# Reading a minibinder's interface with bacterial S23 ribosomal protein

The binder covers a helical surface of bacterial S23 ribosomal protein, where small and hydrophobic residues lie between glutamates on one side and arginines on the other.

Target sequence: MAEKPMDLEERSAVFAIDVRSFVRKLPRTISNIEDVKQLVRASGSVAANCIEADEALGEKDRVMKFRTCRKEAKESQLWLRLVYTAGNTGIEETQRQLRQEAHELKLIFSSIVKKLE

Starting minibinder, 74 residues: SDANLNPEQIVEKVLDPDYIDFLKDIAHHEKDKKIKKAAQKTGVYAILIIGGFITPHNIKMAREYHKELMELIN

Predicted complex (target, then binder):
């Protein structure tokens, strides 16, 4: 099975874009309105801080950007768990895929931070 | 094409759901790595702006990556 490698910056950007598409499909309940705002912020921040880590001027600033990526990936995982899908099977499958991706990104950033500290 | 958007124009552009879907399609399927990365970076800052983080930095980055993307696909 052929696998296309994707660098971390690219992977984080795709994650944030996919989250934006996902939330448009969610029921507009009172809780989802608030939880979606948090999810969009957190997932966008993962990707933006990853882009900015690659452009950091010093190693201390770069480590801080990756720590932020780790934190925001963990928060994305939480909000993905909490959003209400109304039992829609297709939406639940996308939710499951995004939850797994957020978890994997968190682990990757954790490893990077540990190596750089 | 409209590569050089001013701050108000880029904010209007990112609020268009069709533009976001366009960026997503490129981010997932485009074979040219430069075009793909430009779309991905534009998308990240667009998402932040849509989420309410309308800061001079996020606007600047969205404008720059949008310009890069449009120039690459011409």
């Amino acid at each position: 099975m052929a696998e296309k490698p994707m660098d971390l910056e690219e992977r984080s950007a795709v994650f944030a874009i996919d989250v934006r598409s996902f939330v448009r499909k969610l029921p507009r309940t009172i809780s989802n309105i608030e939880d979606v705002k948090q999810l969009v912020r957190a997932s966008g921040s993962v990707a933006a801080n990853c882009i900015e880590a690659d452009e950091a001027l010093g190693e201390k600033d770069r480590v801080m950007k990756f720590r932020t990526c780790r934190k925001e990936a963990k928060e994305s995982q939480l909000w993905l768990r909490l959003v209400y899908t109304a039992g829609n099977t297709g939406i639940e499958e996308t939710q499951r895929q995004l939850r797994q991706e957020a978890h994997e990104l968190k682990l990757i950033f954790s490893s990077i931070v540990k190596k750089l500290e | 094409s409209d590569a050089n958007l001013n701050p108000e124009q880029i904010v209007e552009k990112v609020l268009d759901p069709d533009y976001i879907d366009f960026l997503k399609d490129i981010a997932h399927h485009e074979k040219d790595k430069k075009i793909k990365k430009a779309a991905q970076k534009t998308g990240v800052y667009a998402i932040l702006i849509i989420g309410g983080f309308i800061t001079p930095h996020n606007i600047k980055m969205a404008r720059e990556y949008h310009k890069e993307l449009m120039e690459l696909i011409n």

All structures and outcomes here are computed predictions, untested by experiment. Each mutant is built on and compared with the current lead, the best design so far. Target residues are always marked as such; all others belong to the binder.

## Helix 3 and the charged edges

Q: Lys41→Arg with Ile47→Val, both in helix 3, would impair recognition of the target. True?

A: Not true; predicted recognition improves greatly, and this mutant becomes the current lead. Arg41 keeps lysine's contacts with target Glu9 and Ile51, and its broader charged group also bridges to target Glu55. The smaller Val47 retains target Arg20 but leaves target Ile17, while Lys37 loses its salt bridges. This mutant alone cannot apportion the credit.

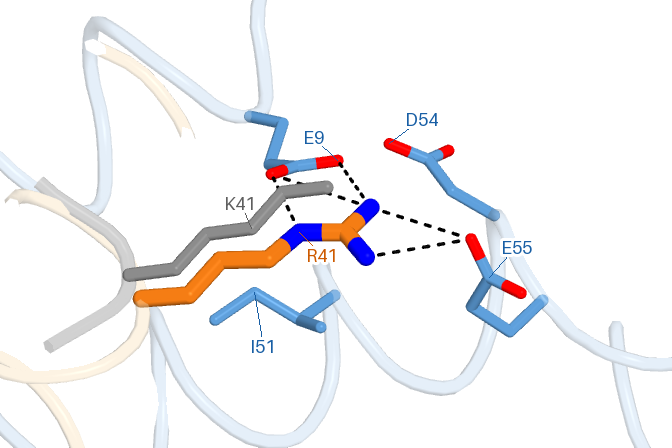
Lys41→Arg near target Glu9, Ile51 and Glu55, with the old side chain gray, the new one orange and target residues blue. Throughout, dashed lines are the polar contacts of just the one model drawn; the text goes by what most predictions agree on, which may be fewer bonds.

Q: Would Lys37→Phe with Val47→Tyr hurt the binder's grip?

A: Yes, predicted binding weakens sharply, and no reliable bound arrangement emerges. In the lead, Lys37 only grazes target Glu9, and Val47 rests against target Arg20. Tyrosine may be too bulky there, though either ring could be responsible.

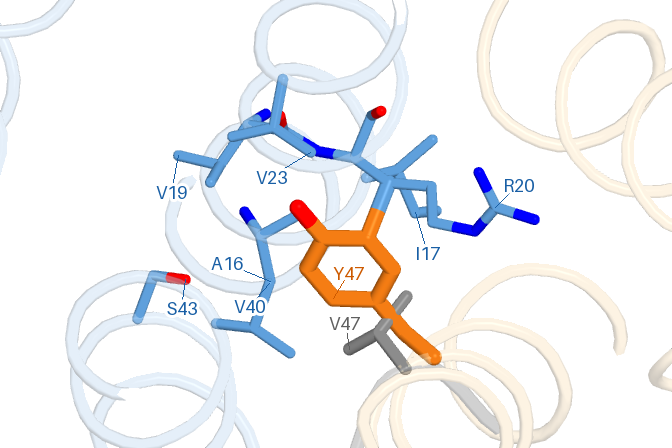
Val47→Tyr among target Ala16, Ile17, Arg20 and Val40.

Q: Does Asp21→Gly in helix 2, together with Arg41→Gln, impair binding?

A: Yes, modelled binding is severely impaired, and the binder's placement becomes uncertain. Asp21 normally pairs with target Arg24, and Arg41 with target Glu9 and Glu55. Removing both charges probably loosens both edges of the interface.

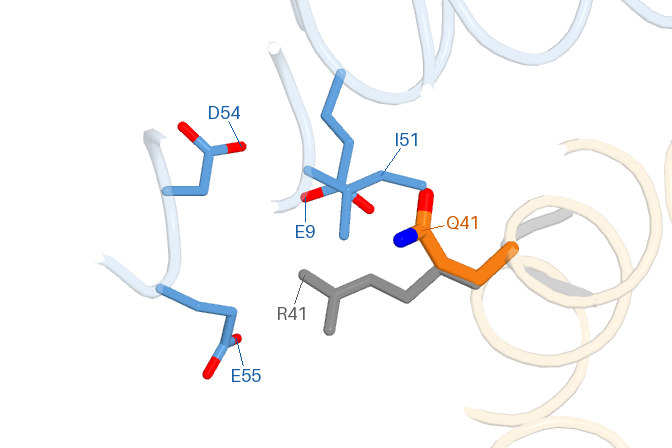
Arg41→Gln, laid onto the lead's pose, near target Glu9 and Glu55.

## Around the loop after helix 3

Q: Phe53→Glu in the loop, with Glu64→Lys in helix 4, would impair recognition. True?

A: Not true; recognition is predicted to improve, and both mutations join the current lead. Like phenylalanine, Glu53 lies against target Arg41, where a negative charge plausibly helps. Position 64 makes no lasting contact before or after, while Val47 gains packing against target Ala16, Val40 and Gly44.

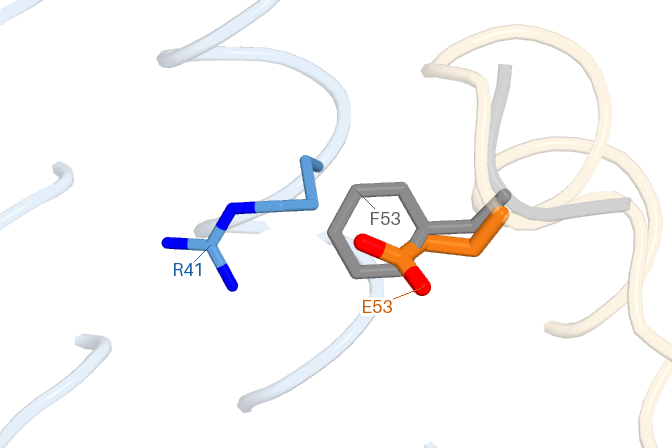
Phe53→Glu beside target Arg41.

Q: Would Pro17→Leu in helix 2, with Gly51→Ala at the end of helix 3, hurt the grip?

A: No, predicted binding holds about steady, and the lead stays. Both positions go from glancing contact to packing: Leu17 against target Arg24, Ala51 against target Val40 and Arg41. Val47 and Leu48 lose some packing, perhaps cancelling the gain.

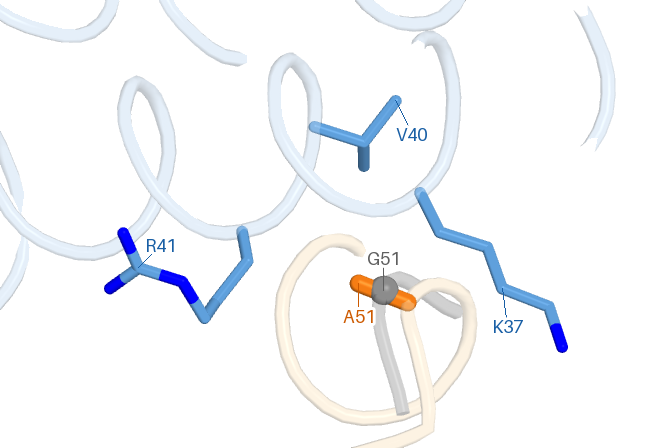
Gly51→Ala near target Lys37, Val40 and Arg41.

## The acidic patch and its surroundings

Q: Does Asp21→Leu with Arg41→His impair binding?

A: Yes, computed binding is impaired. Leucine cannot keep the salt bridge to target Arg24. His41 still touches target Ile51, but this shorter, mostly neutral side chain offers target Glu9 a hydrogen bond in place of a salt bridge. Lost charge pairing is again the likely cost.

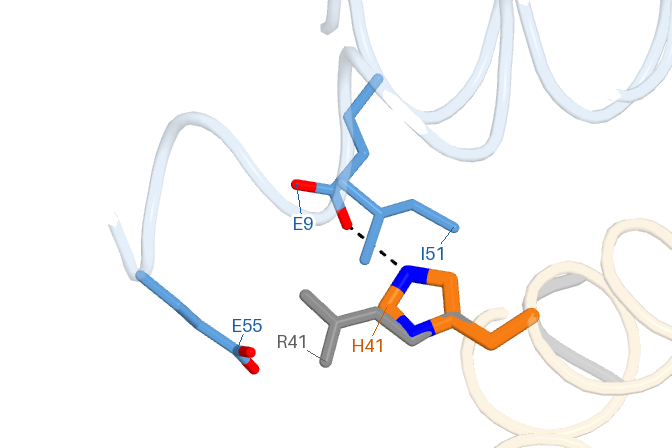
Arg41→His near target Glu9, Ile51 and Glu55.

Q: Gln40→Arg with Gly43→Ala, both in helix 3, would impair recognition. True?

A: True, predicted recognition is far poorer. Arg40 trades glutamine's hydrogen bond to target Glu10 for a salt bridge to target Glu9, and Ala43 meets target Ile17. His28 loses its hydrogen bond to target Asp18, so the new charge pair may come at the expense of the surrounding fit.

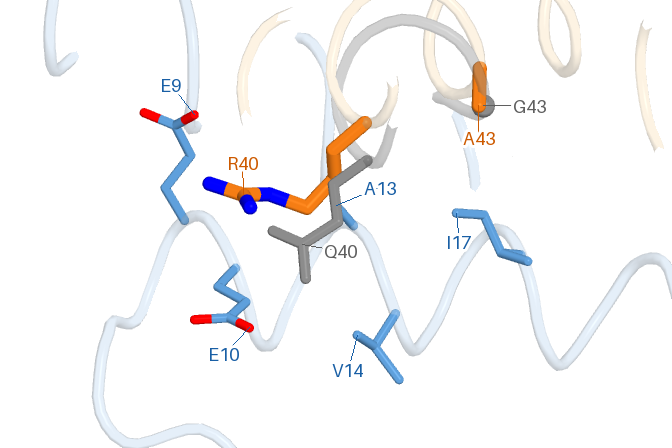
Gln40→Arg and Gly43→Ala near target Glu9, Glu10, Ala13 and Ile17.

Q: Would His28→Met in helix 2, with Ile50→Gln in helix 3, hurt the grip?

A: Yes, the modelled grip is much weaker. Met28 gives up histidine's contacts with target Val14 and Asp18. Gln50 hydrogen-bonds to target Arg20 but loses isoleucine's packing against target Arg20 and Val40. Either a lost polar partner or lost hydrophobic cover could explain the drop.

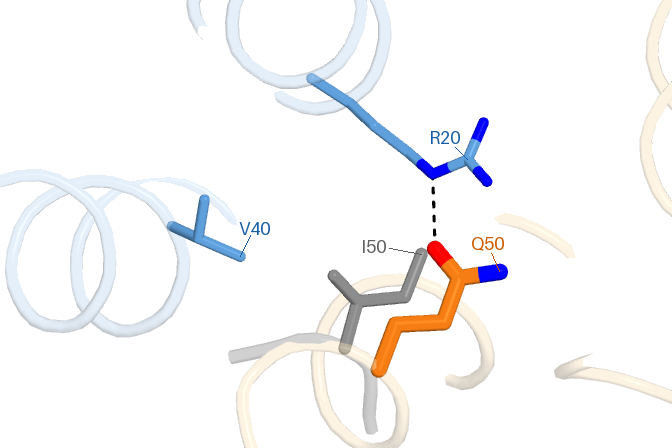
Ile50→Gln beside target Arg20 and Val40.

## The two ends of helix 3

Q: Does Lys36→Arg in helix 3, with Gly52→Ile in the loop, impair binding?

A: Yes, binding is predicted to suffer. Arg36 preserves the salt bridge to target Glu10. Where glycine only brushes target Lys37, Ile52 presses against target Arg41, and Val47 loses its packing. The added bulk may lift helix 3 or strain the loop.

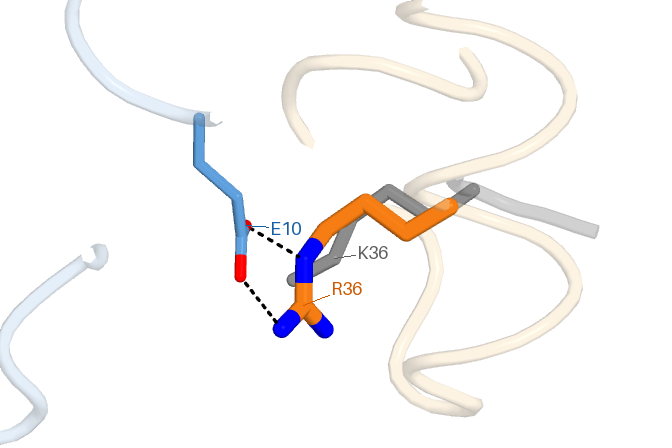
Lys36→Arg beside target Glu10.

Q: Lys33→Gln with Lys36→Tyr, early in helix 3, would impair recognition. True?

A: True, computed recognition falls steeply. Position 33 has no lasting contact either way. Tyr36 touches and hydrogen-bonds to target Glu10 but cannot replace lysine's charge. Asp21 and Lys24 also lose contacts, suggesting a wider shift.

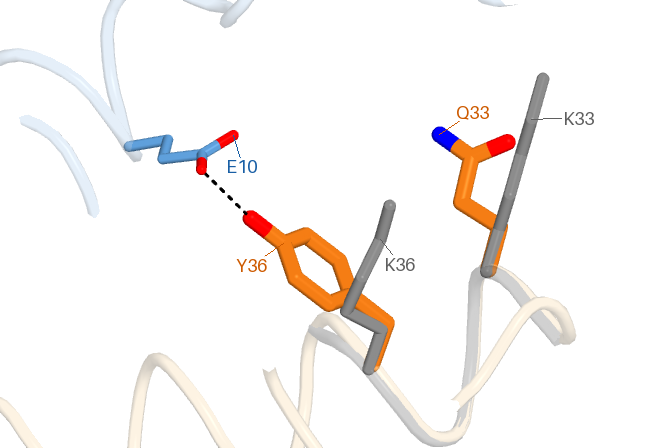
Lys36→Tyr and Lys33→Gln with target Glu10, the old binder laid onto the new pose.

## The middle of the interface

Q: Would Gly43→Ala, with Leu72→Phe in helix 4, hurt the grip?

A: No, binding is expected to hold steady, and the lead is unchanged. Alanine's methyl reaches target Ile17, which glycine scarcely meets, while position 72 stays out of contact. This tolerance points to Arg40 as the likelier problem in the earlier pairing.

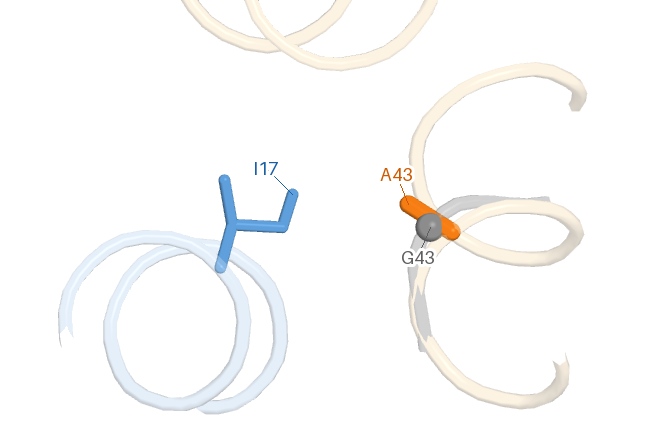
Gly43→Ala beside target Ile17.

Q: Does Lys37→Tyr with Val44→Lys, both in helix 3, impair binding?

A: Yes, predicted binding is badly impaired, with no dependable pose. In the lead, Val44 nestles among target Ala13, Ala47, Ala48 and Ile51, where burying a long, charged lysine is probably costly. Tyr37 also removes the charge that pairs with target Glu9.

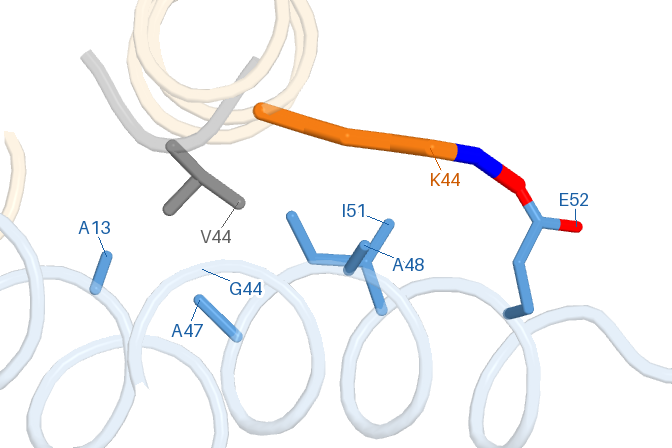
Val44→Lys among target Ala13, Ala47, Ala48 and Ile51.

Q: Gly43→Ala with Val47→Ile would impair recognition. True?

A: Not true; modelled recognition stays about level, and neither mutation is kept. Ala43 again meets target Ile17. Ile47 keeps target Ala16 but swaps target Val40 and Gly44 for target Ile17 and Arg20. Both branched residues seem acceptable, suggesting that Arg41 drives the first mutant's gain.

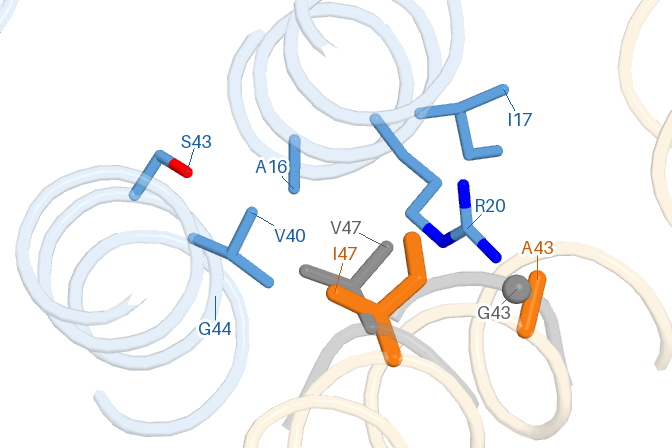
Val47→Ile and Gly43→Ala near target Ala16, Ile17, Arg20 and Val40.

## Helix 2 alongside helix 3

Q: Would Ile20→Phe in helix 2 hurt the grip?

A: No, it improves predicted binding and gives a new current lead. Isoleucine hardly reaches target Arg20, whereas phenylalanine lies against both target Ile17 and Arg20. The larger ring probably covers more nonpolar surface, outweighing Ile50's lost contact with target Val40.

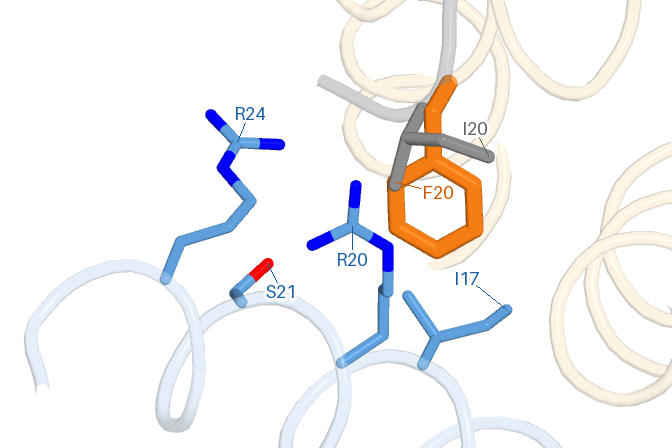
Ile20→Phe near target Ile17, Arg20, Ser21 and Arg24.

Q: Does Phe20→Ile with Arg41→Glu impair binding?

A: Yes, computed binding is far worse, with no trustworthy pose. Giving up the ring's packing merely restores the previous lead, so the further damage points to Glu41. It probably repels target Glu9 and Glu55, arginine's salt-bridge partners.

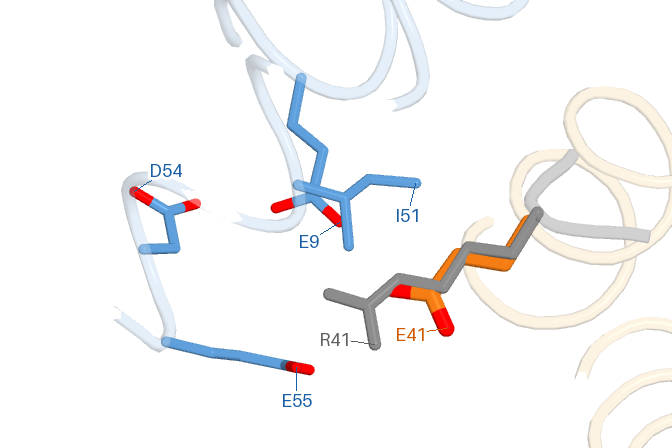
Arg41→Glu near target Glu9, Asp54 and Glu55.

Q: Lys24→Leu in helix 2, with Gln40→Phe, would impair recognition. True?

A: True, predicted recognition declines. Leu24 keeps target Ile17 but loses the hydrogen bond to target Ser21. Phe40 extends its packing to target Val14 and Ile17 but cannot hydrogen-bond to target Glu10. Asp21 and His28 lose polar contacts too, which the extra hydrophobic surface apparently fails to repay.

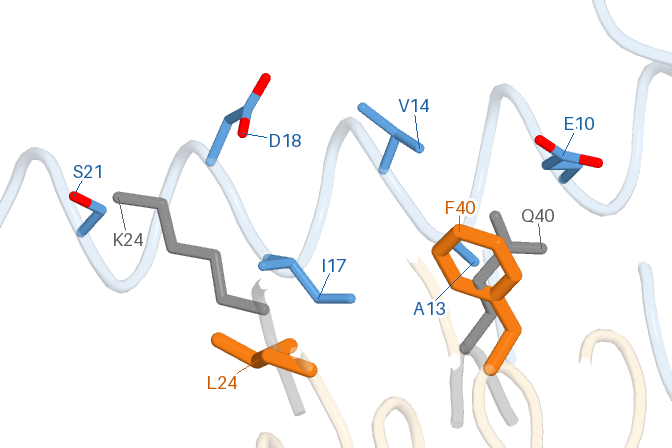
Gln40→Phe and Lys24→Leu near target Glu10, Val14, Ile17 and Ser21.

## What this surface wants

The best design carries Ile20→Phe, Lys41→Arg, Ile47→Val, Phe53→Glu and Glu64→Lys, and is predicted to bind far better than the start.

Final sequence: SDANLNPEQIVEKVLDPDYFDFLKDIAHHEKDKKIKKAAQRTGVYAVLIIGGEITPHNIKMARKYHKELMELIN

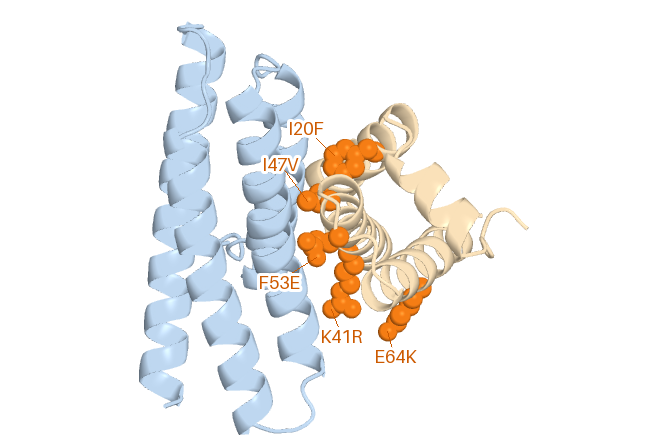
The final complex, with the target pale blue, the binder pale orange and mutated side chains as orange spheres.

The predictions favor a compact hydrophobic centre on helix 3: valine at 44, valine or isoleucine at 47, and Leu48 and Ile50 alongside. An aromatic ring at 20 extends this cover over target Ile17 and Arg20.

Around that centre, they favor complementary charges: Arg41 for target Glu9 and Glu55, Lys36 for target Glu10, Asp21 for target Arg24, and possibly Glu53 near target Arg41. Lys24, His28 and Gln40 supply hydrogen bonds, as do the unvaried Tyr45 and His57 to target Glu52.

Although most evidence comes from paired mutations, the predictions argue against an acid at 41, a buried charge at 44, bulky residues at 47 or 52, and trading the rim's polar partners for extra hydrophobic contact.